User: Which surface does this nanobody cover on its target, an HTH crp-type domain-containing protein from an unclassified Tenacibaculum?

Target: MDKRLFEYLKLYTQKKNTNVIKLSHNELSKEIGTTREVISKILKQFELSGIVKLQFKQIELCKTDAYLE

Starting binder: QVQLQESGGGLVQPGGSLRLSCAASGFTISTYIMGWFRQAPGKEREFVAASWISKGLTNYADSVKGRFTISTDNAKNTVYLQMNSLNSGDTAVYYCAALPELYYGDVDEEGMEYWGQGTQVTVSS

Co-folded model of the target and the binder:
Amino acid sequence: MDKRLFEYLKLYTQKKNTNVIKLSHNELSKEIGTTREVISKILKQFELSGIVKLQFKQIELCKTDAYLE
Amino acid sequence: QVQLQESGGGLVQPGGSLRLSCAASGFTISTYIMGWFRQAPGKEREFVAASWISKGLTNYADSVKGRFTISTDNAKNTVYLQMNSLNSGDTAVYYCAALPELYYGDVDEEGMEYWGQGTQVTVSS
Repeated sequence: MDKRLFEYLKLYTQKKNTNVIKLSHNELSKEIGTTREVISKILKQFELSGIVKLQFKQIELCKTDAYLE
Repeated sequence: QVQLQESGGGLVQPGGSLRLSCAASGFTISTYIMGWFRQAPGKEREFVAASWISKGLTNYADSVKGRFTISTDNAKNTVYLQMNSLNSGDTAVYYCAALPELYYGDVDEEGMEYWGQGTQVTVSS
């Protein structure tokens, strides 16, 4: 789930030409196929790892090289 | 049981000020995002202000920036909205709302978990 969410955020930033994701946790949960609670917990883990910055109603993607293969 | 109780609404002249209070029970506001929303007659409920208390961050609707201030008193488990320079466009029922801070991205009408019953603010010319 973590990798799926990260790839979605990365593709969103590429498609929108921005590093800021303006989607709610509810909207992300629907896009990924999971619950708001799971999305919120993963995003908190990403913040603690420095992958994102969490702000009111937006997520800033700070590292694009997480989960590289 | 979670409860939010608003108070401090009333009738005020244009240019006047009011302070709204929201007393919370059943949870501790310090781990929540506390917010104020308003609904004018015939309109959708709209965001006014929010406080992410643990981070010390605030956010305001553009229409109220510089005029309204959200604040908290953690000891009283209470959130305030100081409203200055009021105009007729501020007439509405004002609602206190709460969201666990984990869901910070859902600070909107659809995403808030707890709501108060509202307090009427009327600005008459």

Reply: It covers a strand and loop at target L54 to K57, and helical faces around target H25, R36, S40 and E47. Binder CDR2 gathers around the aromatic ring of target F56, while CDR3 reaches across the helices. Numbering is sequential along each chain, with no antibody scheme. All structures and binding effects here are computed predictions, not experimental findings.

User: Each step builds on the best design so far, the parent. Binder L99 grazes target R36, and binder G105's backbone hydrogen-bonds to target H25. Would L99→K with G105→R be worth keeping?

Reply: No, predicted binding declines, and no reliable pose emerges. Both swaps add positive charge near target R36, so repulsion is plausible, though neither can be singled out.

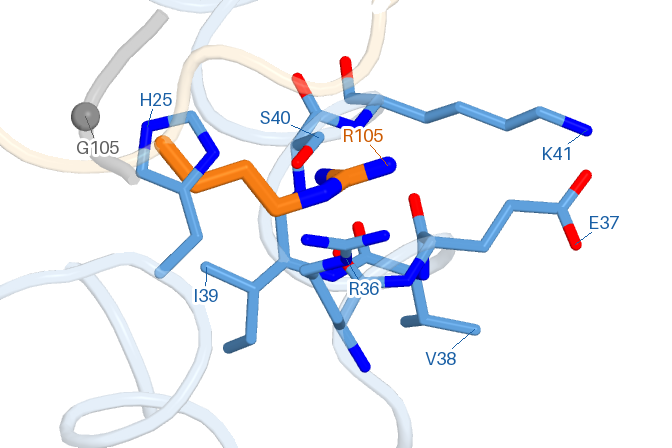
Binder G105→R near target H25, R36 and S40, with the old residue gray, the new one orange and the target blue. Here and below, any dashes link polar atoms that lie close in one sampled model; the text goes by what most predictions agree on, which may be fewer bonds.

User: Binder A50 rests against target F56, and binder G111's backbone hydrogen-bonds to target R36. Which way do A50→Y and G111→R shift affinity?

Reply: Downward; predicted affinity drops, and the binder's placement becomes uncertain. Tyrosine may crowd target F56, or arginine may repel target R36.

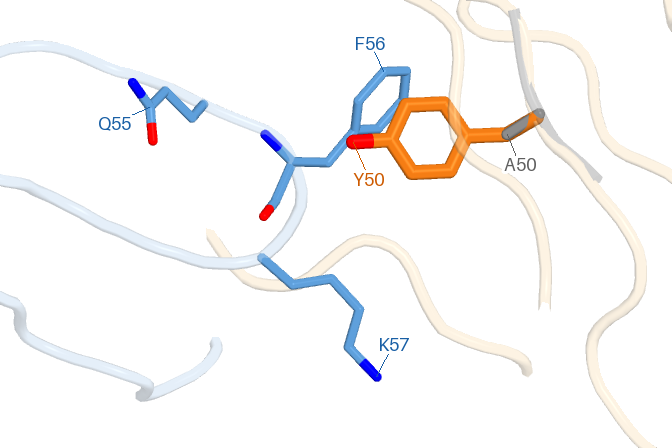
Binder A50→Y beside target Q55, F56 and K57.

User: Binder L102 touches target S40 and K41, while binder Y104 meets target H25, L54 and Q55. With L102→G and Y104→S, is the complex more or less stable?

Reply: About equally stable in the prediction, so the parent stays. Both smaller residues only skim the target. Binder Y103 trades its packing for a backbone hydrogen bond to target S40, and binder K55 and L57 gain contacts with target L54 and Q55. These gains may offset the lost bulk.

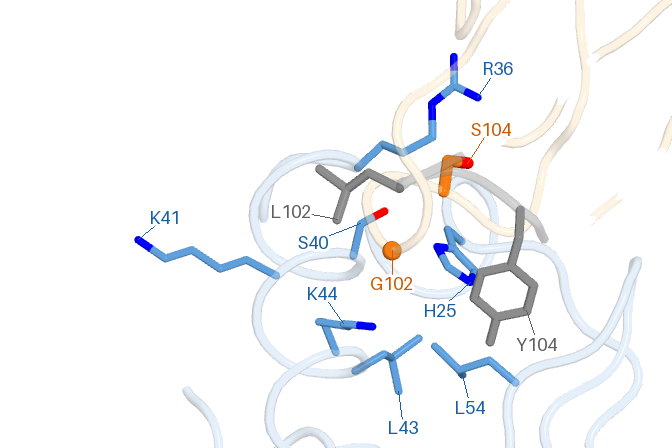
Binder L102→G and Y104→S near target H25, S40 and K44.

User: Binder D106 hydrogen-bonds to the backbone of target H25 and N26 and forms a salt bridge with R36. Would D106→E, plus L102→T at the contact with target S40 and K41, be preferred over the parent?

Reply: No, the parent is predicted to bind better, and the variant has no dependable pose. Glutamate keeps the charge but may overreach the backbone it needs to meet. Threonine could also contribute.

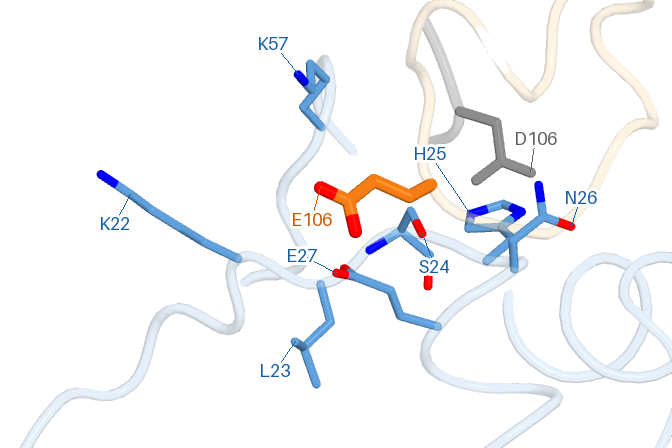
Binder D106→E beside target S24, H25 and N26.

User: Binder D108 forms a salt bridge with target K57. Is D108→W worth adopting?

Reply: No, modelled binding declines, with no clear docking position. Tryptophan cannot form that charge pair, and its large ring probably suits this polar edge poorly.

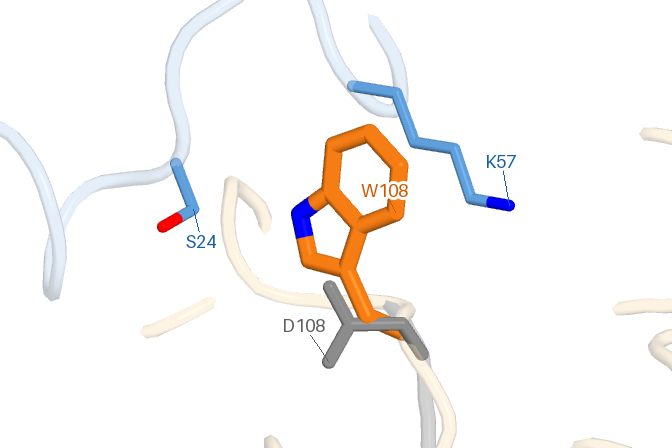
Binder D108→W near target S24 and K57.

User: Binder L57 lies against target F56, and binder Y103 against target R36, E37 and S40. Where does affinity go with L57→Y and Y103→S?

Reply: It is expected to fall. The pose is unresolved, but crowding at target F56 or lost aromatic cover over the helix could be responsible.

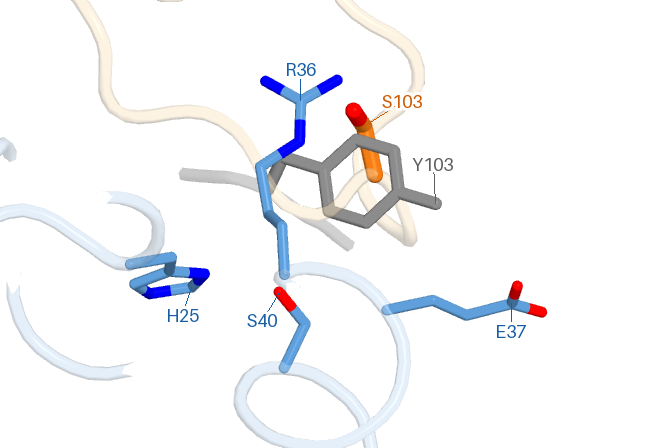
Binder Y103→S beside target R36, E37 and S40.

User: Binder M34 has no steady target contact, and binder G105 reaches target H25 through its backbone. Would M34→V and G105→S make the complex more or less stable?

Reply: Far more stable by prediction, and this becomes the parent. Binder S105 hydrogen-bonds to target R36 and S40, while binder V34 stays off the interface. Binder K55 gains a hydrogen bond to the target L54 backbone, and binder L57 and D106 now touch target Q55 and S24, respectively. Binder L102 leaves target S40 and K41, and binder Y103 leaves target R36. A small hydroxyl fitting between polar helix residues is an attractive explanation, but valine could help by reshaping the nanobody's core.

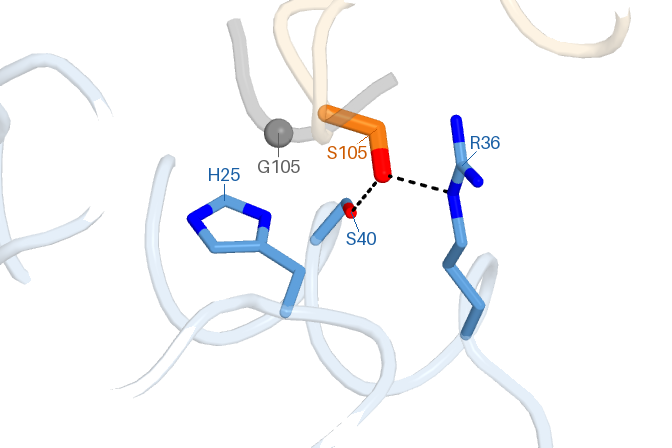
Binder G105→S with target H25, R36 and S40.

User: Binder T31 has no lasting contact, and binder L102 now just brushes target K44. Would T31→N with L102→G beat the parent?

Reply: No, the parent's predicted binding is far better, and the variant cannot be placed reliably. Glycine at 102 is tolerated in the starting design alongside Y104→S, so either its flexibility costs more in this loop or asparagine disturbs CDR1.

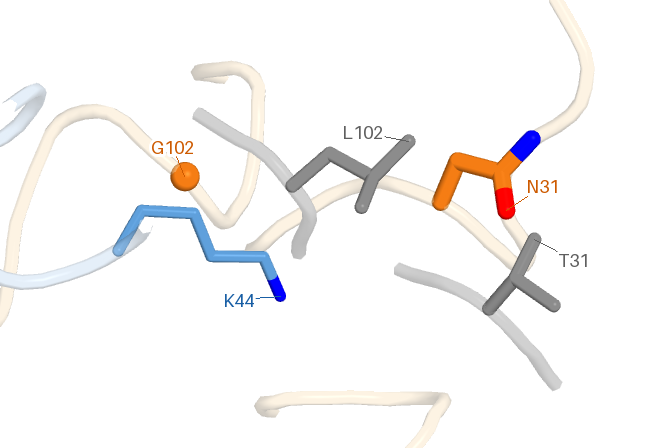
Binder T31→N and L102→G, with target K44.

User: Binder S51 grazes target F56. Binder D106 nestles against target S24, H25 and R36, hydrogen-bonding to H25, N26 and R36. Which way do S51→Q and D106→T move affinity?

Reply: Sharply downward in the prediction, leaving no trustworthy pose. Aspartate suits exposed backbone NH groups at the start of a helix, a role that neutral, branched threonine may fill poorly here. Glutamine's share is unknown.

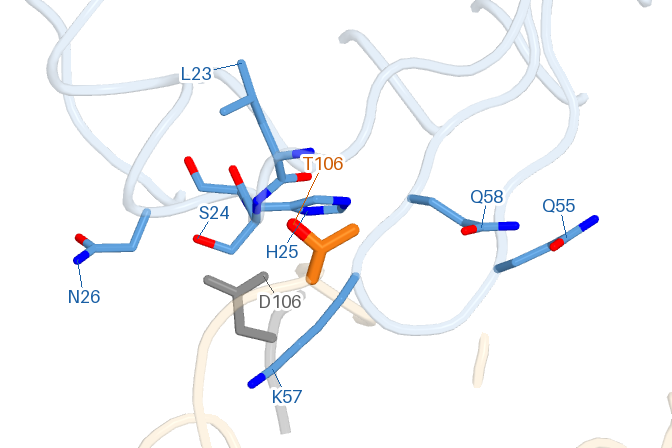
Binder D106→T near target S24, H25 and N26.

User: Binder E101 only just reaches target K44. What does E101→D do to affinity?

Reply: Computed affinity drops steeply. Binder D101 has no steady contact, and the pose shifts: binder L102 and Y103 settle against target S40, while binder K55, L57 and Y104 lose contacts along target L54 to F56. The longer glutamate may support the loop's shape, since its own faint contact hardly explains the loss.

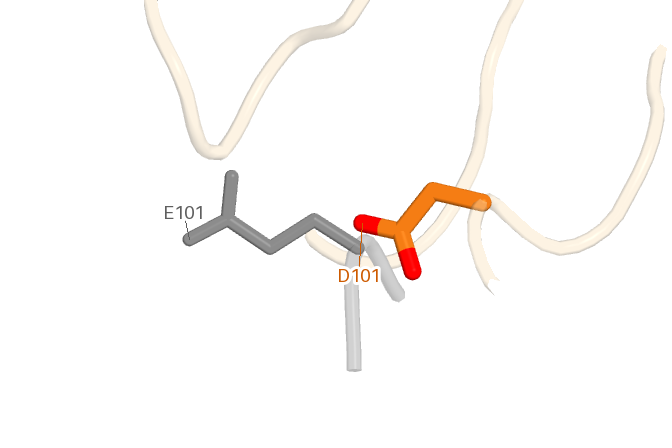
Binder E101→D, with no target residue close enough to draw.

User: With L102→I alone, where binder leucine brushes target K44, is the complex more or less stable?

Reply: Much less stable, as modelled, with uncertain docking. So light a contact does not account for this, but branching next to the backbone may distort CDR3.

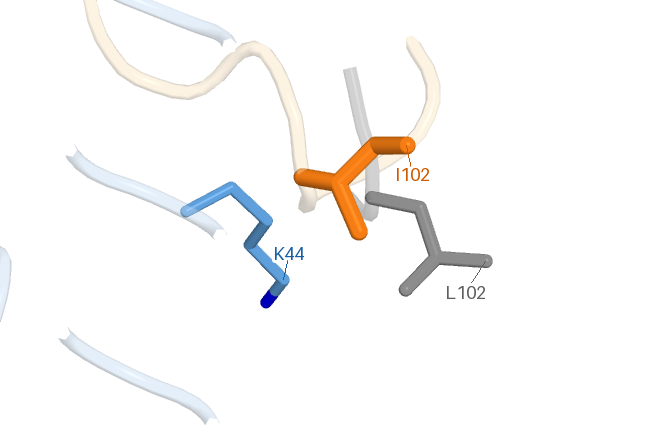
Binder L102→I near target K44.

User: Binder G111 now only skims target R36. Would G111→E be preferred?

Reply: No, the parent is expected to bind far better. No convincing pose appears, despite the opposite charge nearby. The loop may need glycine's small size or backbone freedom, which would also fit the step containing G111→R.

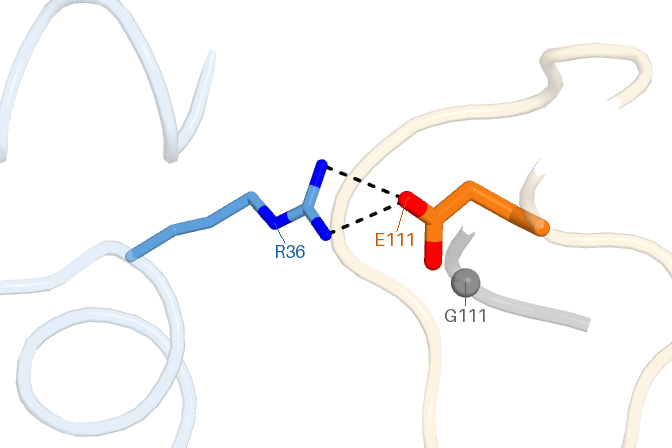
Binder G111→E near target R36.

User: Binder W52 lies along target L54, Q55 and F56, and binder Y104 touches target H25 and F56. Are W52→I and Y104→D worth keeping?

Reply: No, predicted binding declines greatly, and the pose is undefined. Together they remove aromatic rings flanking target F56 and put a charge beside it, probably spoiling its hydrophobic enclosure.

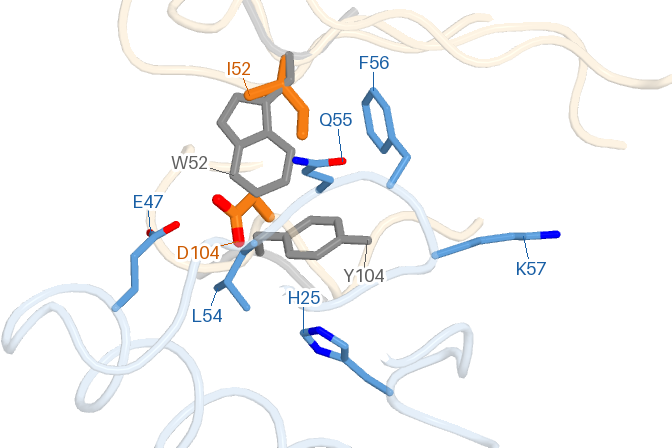
Binder W52→I and Y104→D around target H25, L54, Q55 and F56.

User: Take binder L102 again, grazing target K44, and binder D106, holding the target H25 and N26 backbone. Which way does affinity shift with L102→E and D106→S?

Reply: Far downward, by prediction, with no settled placement. Serine may be too short and lacks aspartate's charge. However, each swap at binder 106 so far comes with another, so its own effect remains an inference.

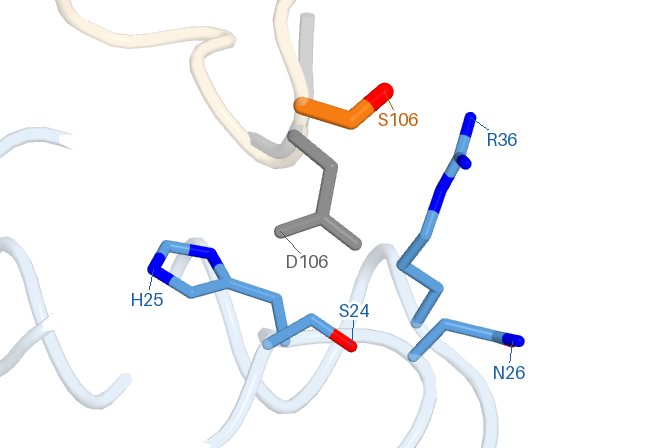
Binder D106→S with target S24, H25, N26 and R36.

User: Binder E113 pairs with target R36 in the starting design but has no steady contact in the parent. Would E113→K make the complex more or less stable?

Reply: More stable in the prediction, so it joins the parent. Binder K113 has no steady target contact either, and the contacts do not explain the gain.

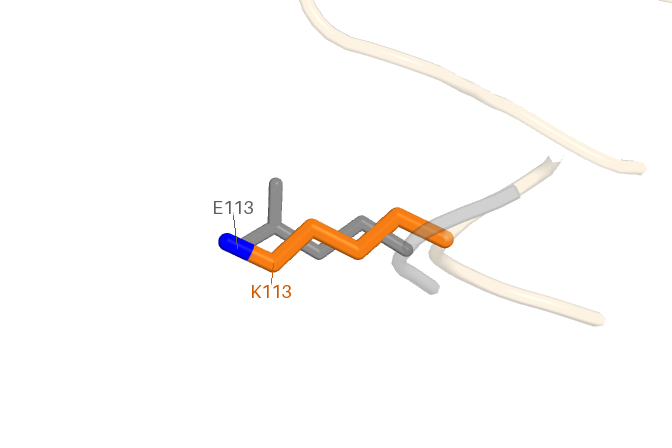
Binder E113→K, with no target residue close enough to draw.

User: Binder N59 leans on target F56, while binder L99 now has no regular contact. Would N59→D with L99→V be preferred?

Reply: Yes, it is predicted to bind better, and both swaps carry forward. Binder D59 still touches target F56 and adds packing and a salt bridge with target K57. Binder E110 comes against target R36, while binder V99 stays out of contact. Adding a complementary charge with little change in shape plausibly helps, though valine may contribute indirectly.

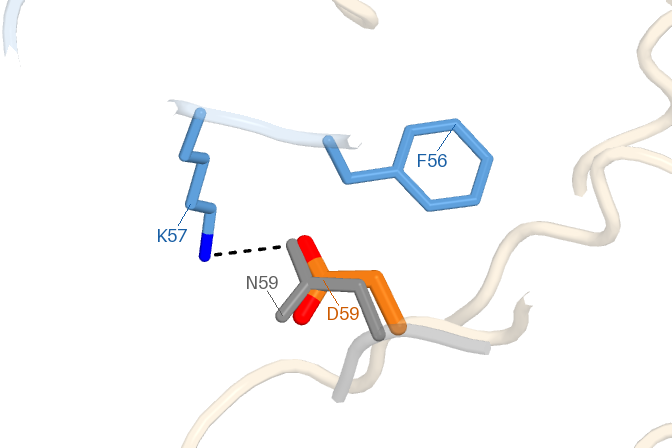
Binder N59→D beside target F56 and K57.

User: Binder Y104 sits against target H25 and F56, and binder S105 hydrogen-bonds to target R36 and S40. Are Y104→A and S105→E worth adopting?

Reply: No, computed binding falls heavily, without a credible pose. Alanine gives up the ring's packing, and glutamate may be too long for serine's niche, as arginine may be in the earlier G105→R.

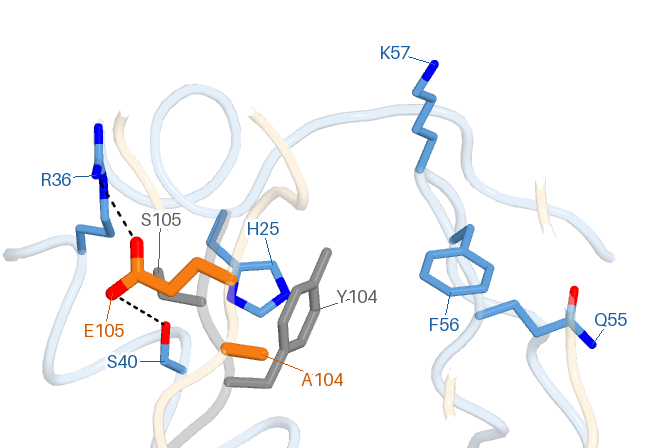
Binder Y104→A and S105→E near target H25, R36, S40 and F56.

User: Binder L102 now rests against target K44, with binder Y104 still on target H25 and F56. Where do L102→I and Y104→S take affinity?

Reply: Strongly downward, as modelled. The pose shifts, with the binder I102 backbone hydrogen-bonding to target H25 and the binder S104 backbone to that of target K57. Binder K55 loses target E47 and L54, and binder L57 loses target Q55. The new bonds apparently cannot repay those losses. L102→I is costly alone in an earlier parent, so serine need not be the cause.

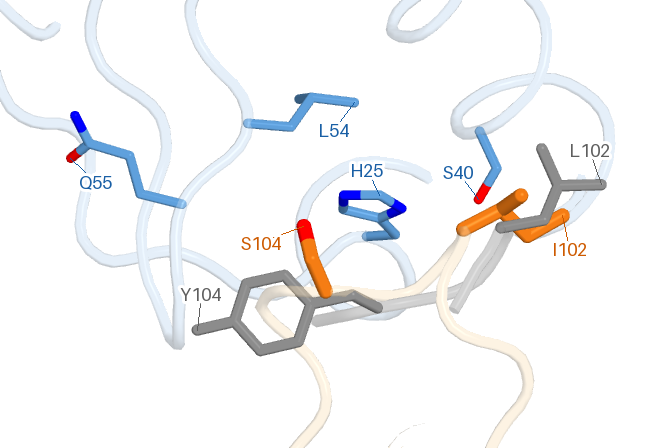
Binder L102→I and Y104→S with target H25, S40, L54 and Q55.

User: Which design comes out best overall?

Reply: The one carrying M34→V, N59→D, L99→V, G105→S and E113→K. It is predicted to bind far better than the start, with a confidently modelled interface.

Final binder: QVQLQESGGGLVQPGGSLRLSCAASGFTISTYIVGWFRQAPGKEREFVAASWISKGLTDYADSVKGRFTISTDNAKNTVYLQMNSLNSGDTAVYYCAAVPELYYSDVDEEGMKYWGQGTQVTVSS

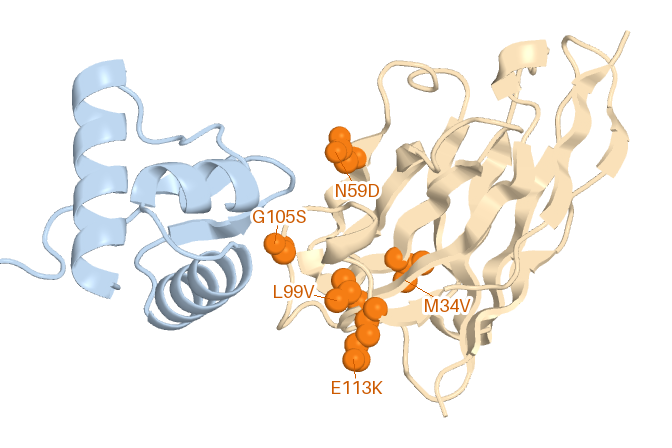
The whole final complex, with the target pale blue, the binder pale orange and side chains that differ from the start as orange spheres.

User: What does this target want from a binder?

Reply: The predictions favor hydrophobic and aromatic cover around target F56, supplied by binder I33, A50, W52, L57, Y104 and V107. Complementary charges surround it: binder K55 meets target E47, binder D59 meets target K57, and binder D106, D108 and E110 meet target R36. Short polar side chains appear to suit the helices, with binder S105 at target R36 and S40, and binder D106 at the target H25 and N26 backbone.

They also favor keeping binder E101, L102 and G111, perhaps for loop shape, and avoiding E101→D, L102→I, D108→W and G111→E. Less certainly, because the evidence comes from paired swaps, they argue against bulkier residues at binder 50 or 57, long charged ones at 105, replacing D106, and removing the rings at 52 and 104 together.